Scientist: The target is interleukin-2 from Aotus nigriceps: APTSSSTKKTQLQLEHLLLDLQMLLNGINNYKNPKLTRMLTFKFYMPKKATELKHLQCLEEELKPLEEVLNLAQSKNFHLRDTRDIISNINVLVLELKGSETTFTCEYDDDTATIIEFLNGWITFCQSIISTLT

The starting antibody Fv is: VH: QVQLQQWGAGLLKPSETLSLTCAVYGGSIIPYFLSWIRQPPGKGLEWIGEITYDENTVYNPSLKSRVTMSVDTSKNQFSLKVSSVTAADTAVYFCAREISTYDDQEVWGKGTTVTVSS VL: QSVLTQPPSASGTPGQRVSISCSGSSSKFRRFSVWWYQQLPGTAPKLLIFKNDERPSGVPDRFSGSKSGTSASLAISGLRSEDEADYYCAAYLIRSRQFVFGTGTKVTVL

The two are predicted to dock like this:
């Protein structure tokens, strides 16, 4: 049952998730990287509907592909800082936020997304849910 | 415009090491992906691997144990070595500088015919 | 060990439209962008299409690419005798970190 304390915990977790997603996106956008061309060729699945916390299941299912694509940016002279740690934090937050609904099956849009569209989509999701809590 | 010139020994005996070099003129190898591709006579294209100017390499798993790539940024060159060659390594070998985010031109060398005698 | 499958040949008469398919294994194909190459006899391949449907500068717009579900396609409209060549699709398989070429299609202009 939701309480004022439960709502504040959820809002804080969403704010941390939002910051982690923004860190990944900023790392990609702020660097000239020859590997960006390769990262943009990979497509992510996006949910048909992303309006509730349970829809974070669809983000969870894409975290392994996300880590693999971000590893293409790693090199001796260029790398996204702590991508493994950031993705691990995202995974923990998503598991806590999506809840325990065991019968939810993620439905994906026919249109796939680049890594930039994928991150922006989930950033927008977090901002939208946070807005409803404040 | 950007041109790739490639060279190396074209006739080898089994067990020798294939060594090819590719030089880029009219452009830079930084910050591009640089690749080697081969084509056996009458057959399709096979990607051998890639290297970036900072020496990050990825090789075709079927060849990984025998392949080494290197880059020399001071000479604007990159190289391929294939050890322990057999007749199956007979092919035309191409170097290429791949497209980038800001450069839509992919450029290939003209190819080097390599024959491994039996 | 992923395979991009193409028909071994295709043909048309000058002025016609020829399409070449490129099929990947299973459901993972939706995650890949497809590249297309033209190889004229005795020459190195030339990039025609990247990111499924984009043309590098200098490639005529009679070459077009598309991708849907499990299949990608290259179309050559206004077929000309100089289009007689081998055509290859390709993709970058991010999980195995491989660039993979399709099996190739020989286009003949009748």

Colleague: All structures and binding effects here are model predictions, so experiments might show something different.

Scientist: Numbering sequentially along each chain, heavy D54 hydrogen-bonds to target S75 and rests against N77, while light R95 forms a salt bridge with target E68. Could heavy D54L/light R95V boost predicted binding?

Colleague: No, it is predicted to reduce binding slightly, so the start remains our reference. Leucine still touches target N77 and valine E68, but neither side chain can make the former polar bonds, which may explain the small cost.

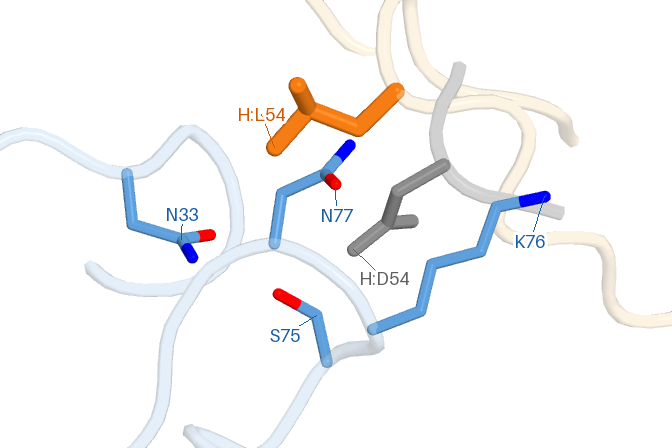
Heavy D54L near target S75 and N77, with the old side chain gray, the new one orange and target residues blue. Each close-up shows one of several predicted models, with close polar atoms joined by dashes; some don't hold up in repeat predictions, and the text doesn't count them.

Scientist: Heavy T101 hydrogen-bonds to target T37, and light I94 lies against target F42, V69 and L72. How does heavy T101V/light I94V rank against the reference?

Colleague: They look equivalent in the predictions. Heavy V101 trades hydrogen bonding for packing against target L36 and T37, while light V94 keeps target F42 and L72. Nonpolar contact seems an adequate substitute at T37.

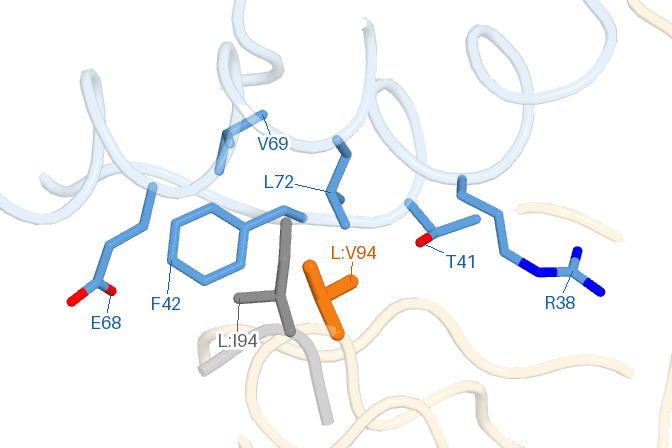
Light I94V beside target F42, V69 and L72.

Scientist: Light R30 touches target Y45 and bonds to the backbone of D109 and D110; light R95 pairs with target E68. What is the impact of light R30G/R95G?

Colleague: Negligible, according to the predictions. The glycines give up nearly all those contacts, but light K28 picks up a salt bridge to target E68, perhaps compensating.

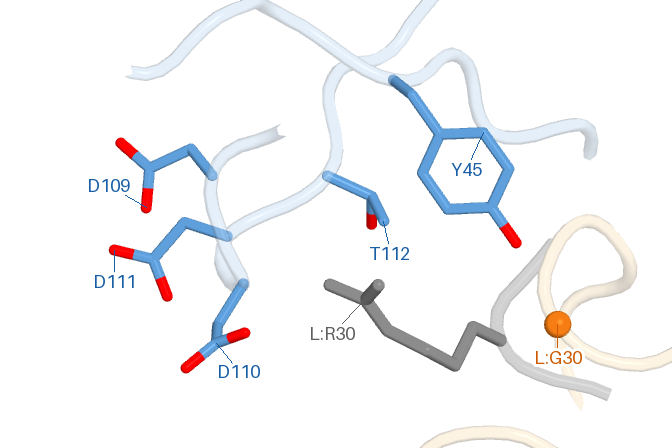
Light R30G near target Y45, D109 and D110.

Scientist: Heavy D54 contacts target S75 and N77, and heavy I99 only grazes target T37. Should I worry about heavy D54Q/I99Q?

Colleague: No, it seems to leave predicted binding alone. Heavy Q54 hydrogen-bonds to target N77, plausibly making up for the bond to S75, and heavy Q99 remains peripheral.

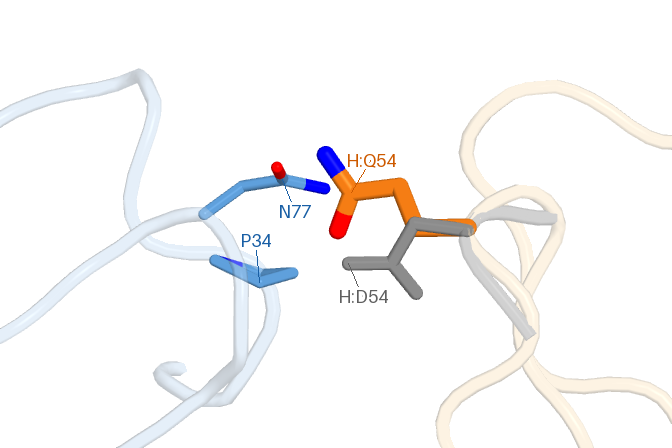
Heavy D54Q near target P34 and N77, with the old binder superimposed on the new pose.

Scientist: Is the binder worse after heavy D54Q/light R30I? The old residues meet target S75 and N77, and Y45, D109 and D110, respectively.

Colleague: Yes, it is predicted to bind far worse, with no reliable pose. Heavy D54Q and light R30G are each tolerated in other pairings, so branched isoleucine may suit this loop poorly, or the combination may be at fault.

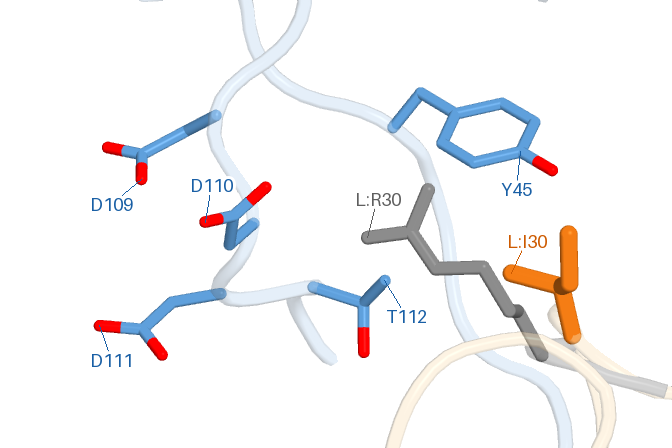
Light R30I with target Y45, D109 and D110.

Scientist: Heavy Y53 has no lasting contact. Light R31 lies against target F42, Y45 and P65, bonds to the K43 backbone and pairs with E62. Could heavy Y53N/light R31N strengthen modelled binding?

Colleague: No, it is expected to weaken binding, and the pose is uncertain. Asparagine is short and neutral, so it probably cannot span the target's aromatic patch to reach E62, though the heavy replacement may contribute.

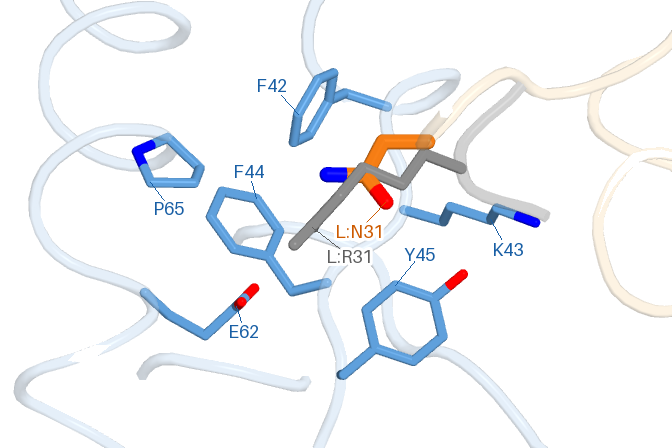
Light R31N with target F42, K43, Y45 and E62.

Scientist: Light R31 and R95 form salt bridges with target E62 and E68, respectively. Which is predicted to bind more strongly, light R31K/R95N or the reference?

Colleague: The reference, by a slight computed margin. Lysine preserves the bridge to target E62 and the aromatic packing, while asparagine hydrogen-bonds to E68. Keeping a long, positive side chain at light 31 may limit the damage.

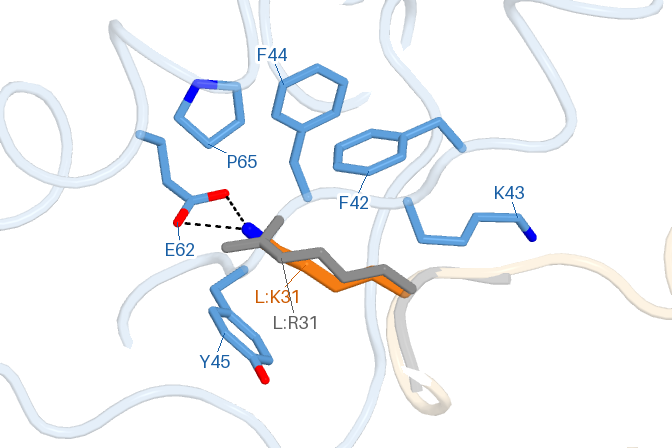
Light R31K with target F42, K43, Y45 and E62.

Scientist: Heavy D54 bonds to target S75, and light R31 reaches across target F42 and Y45 to E62. How would you describe the impact of heavy D54N/light R31I?

Colleague: Strongly negative, as modelled. No dependable pose emerges, so I can only infer that losing arginine's reach and charge matters more than the mild heavy replacement.

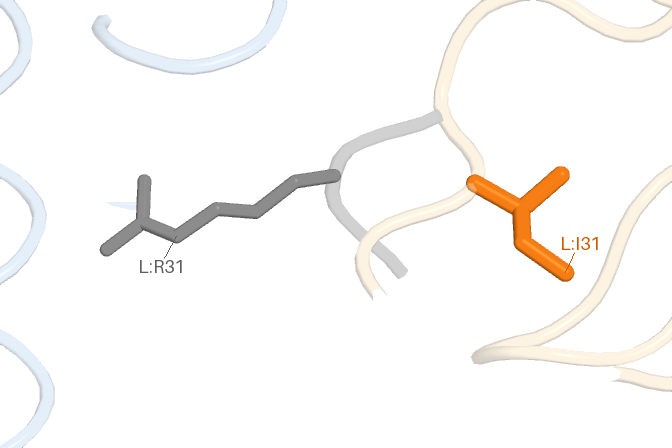
Light R31I, with the old binder superimposed on the new pose and no target residue near enough to draw.

Scientist: Heavy V58 makes no consistent contact, and light F32 just brushes target T41. Should I worry that heavy V58D/light F32L might wreck binding?

Colleague: No, it is predicted to enhance binding greatly, and it becomes the reference. Heavy D58 gains a salt bridge with target K35, while light L32 only skims target T41 and K43. The new charge pair is the likeliest reason, although this round doesn't separate the replacements.

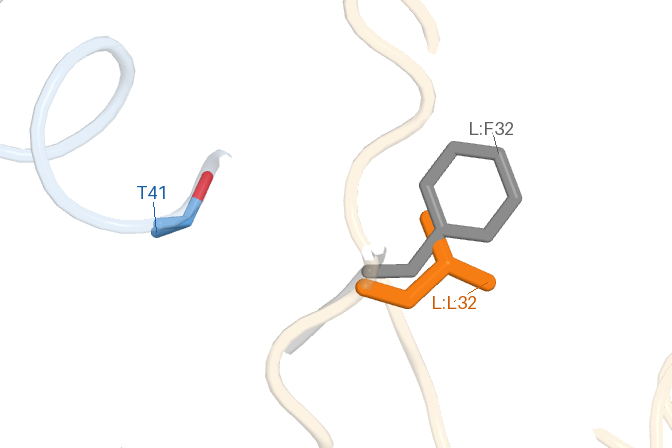
Light F32L beside target T41.

Scientist: Heavy F33 sits against target P34, K35 and R38, while light K51 has no stable partner on the target. Is the binder worse after heavy F33L/light K51D?

Colleague: No, it is modelled to bind better, and both replacements join the reference. Heavy L33 keeps target K35 and R38, and light D51 forms a salt bridge with target K43. Heavy E50 also pairs with target K35. Better charge matching plausibly helps, but leucine may share the credit.

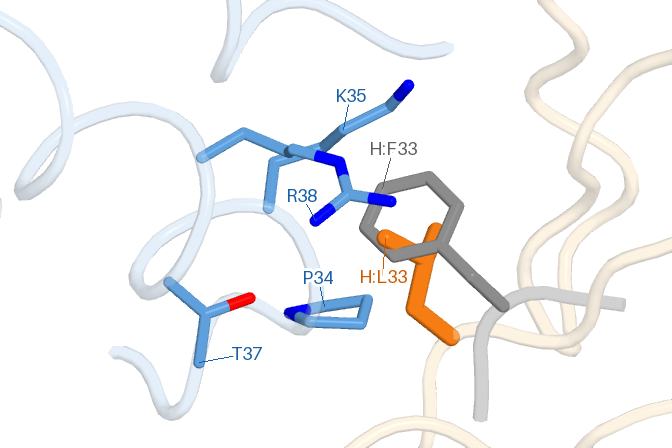
Heavy F33L beside target P34, K35 and R38.

Scientist: Heavy N56 bonds to the target Q74 backbone and touches S75; light R31 engages target F42, K43, Y45 and E62. Could heavy N56V/light R31V raise computed affinity?

Colleague: No, affinity is predicted to fall. Both valines retain packing, and light V31 keeps its backbone bond with target K43, but the E62 bridge and Q74 bond disappear. Packing alone apparently cannot replace them.

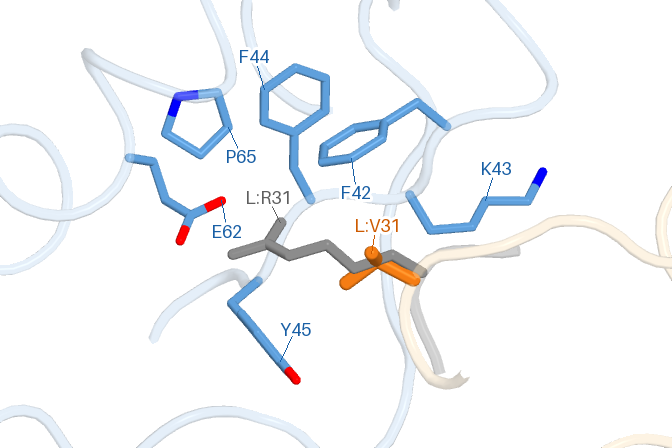
Light R31V with target F42, K43, Y45 and E62.

Scientist: Heavy P31 hardly reaches target P34, and light S33 lies against target T41, bonded backbone to backbone. Rank heavy P31V/light S33N against the reference.

Colleague: Neither leads in predicted binding. Heavy V31 stays marginal, and light N33 touches target T41 without the backbone bond. Small gains elsewhere, such as light R30 meeting target T112, may offset that.

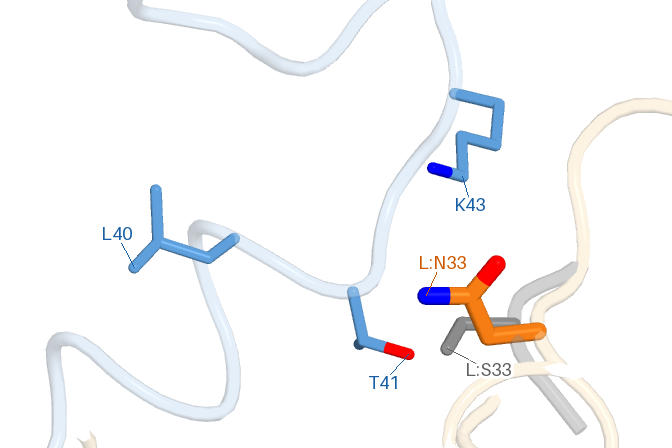
Light S33N near target L40, T41 and K43.

Scientist: Heavy E55 has no persistent contact, and light I94 covers target F42, V69 and L72. What effect does heavy E55G/light I94V have?

Colleague: The predicted effect is slightly positive, making this the reference. Valine covers the same hydrophobic patch, and glycine makes no lasting contact. Glycine may let its loop adjust, since heavy Y53 now bonds to the target K32 backbone, but the contacts don't settle the cause.

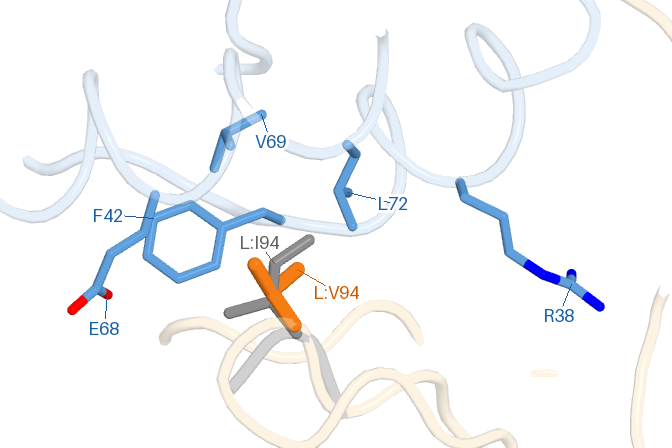
Light I94V with target F42, V69 and L72.

Scientist: Heavy E98 forms a salt bridge with target R38, as light R31 does with target E62. Should heavy E98Q/light R31F worry me?

Colleague: Yes, binding is predicted to worsen sharply. Heavy Q98 scarcely reaches target R38, and light F31 keeps only target Y45 and the K43 backbone bond. Losing both charge pairs probably explains the drop, though their shares are unknown.

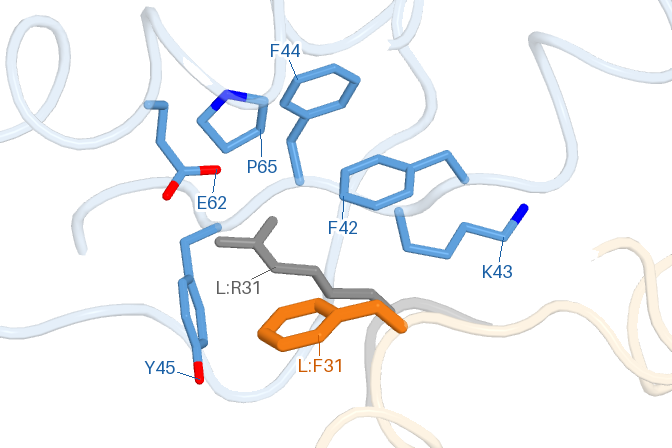
Light R31F with target F42, K43, Y45 and E62.

Scientist: Light Y92 contacts target R38, T41 and L72, and light F99 also leans on target R38. Does light Y92F/F99L make a worse binder?

Colleague: No, computed binding is about the same. Light F92 keeps target R38 and L72, while light L99 makes only glancing contact. The tyrosine hydroxyl and the ring at light 99 both seem dispensable.

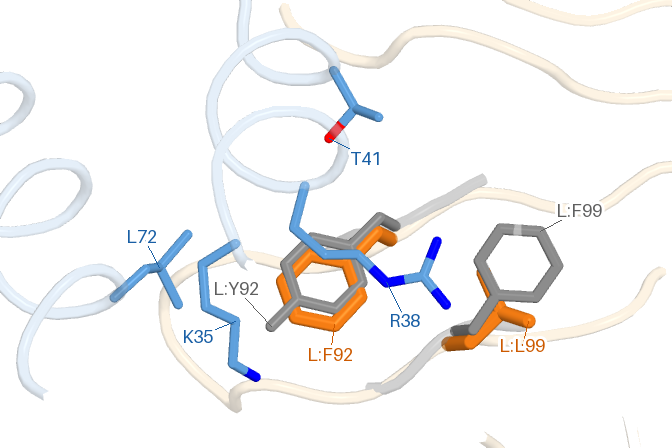
Light Y92F/F99L near target K35, R38, T41 and L72.

Scientist: Heavy Y102 rests on target Y31, and light Y92 on target R38, T41 and L72. Could heavy Y102D/light Y92F boost predicted binding?

Colleague: No, binding is expected to stay level. Heavy D102 loses regular contact, while light F92 again holds target R38 and L72. New packing by heavy Y53 against target K32 and F78 may compensate.

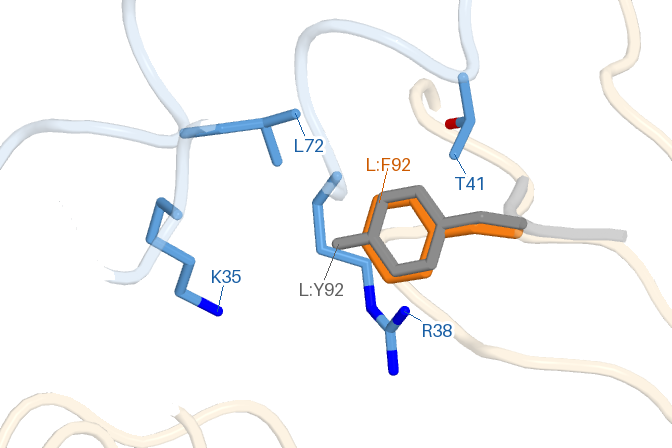
Light Y92F near target R38, T41 and L72.

Scientist: Which design ranks best overall?

Colleague: The one carrying heavy F33L/E55G/V58D and light F32L/K51D/I94V. It is predicted to bind far better than the start, with a confidently modelled interface. Its sequence is: VH: QVQLQQWGAGLLKPSETLSLTCAVYGGSIIPYLLSWIRQPPGKGLEWIGEITYDGNTDYNPSLKSRVTMSVDTSKNQFSLKVSSVTAADTAVYFCAREISTYDDQEVWGKGTTVTVSS VL: QSVLTQPPSASGTPGQRVSISCSGSSSKFRRLSVWWYQQLPGTAPKLLIFDNDERPSGVPDRFSGSKSGTSASLAISGLRSEDEADYYCAAYLVRSRQFVFGTGTKVTVL

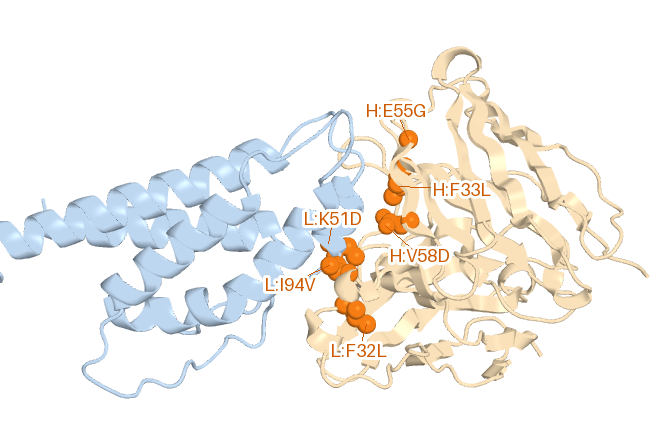
The whole final complex, with the target pale blue, the binder pale orange and side chains that differ from the start as orange spheres.

Scientist: What does this target want from a binder?

Colleague: The predictions favor acidic side chains facing its basic residues: heavy E50 and D58 at target K35, heavy E50 and E98 at target R38, and light D51 at target K43. They also favor a long, positive residue at light 31, preferably arginine, lying across target F42 and Y45 to reach E62. Valine or isoleucine at light 94 suits the target's F42, V69 and L72 patch, alongside an aromatic ring at light 92.

Heavy 101 and 102 and light 95 look more forgiving. Avoid neutral replacements at light 31, since every variant carrying one ranks worse, and be wary of isoleucine at light 30 or neutralizing heavy E98. Because the replacements come in pairs, these single-position preferences remain inferences.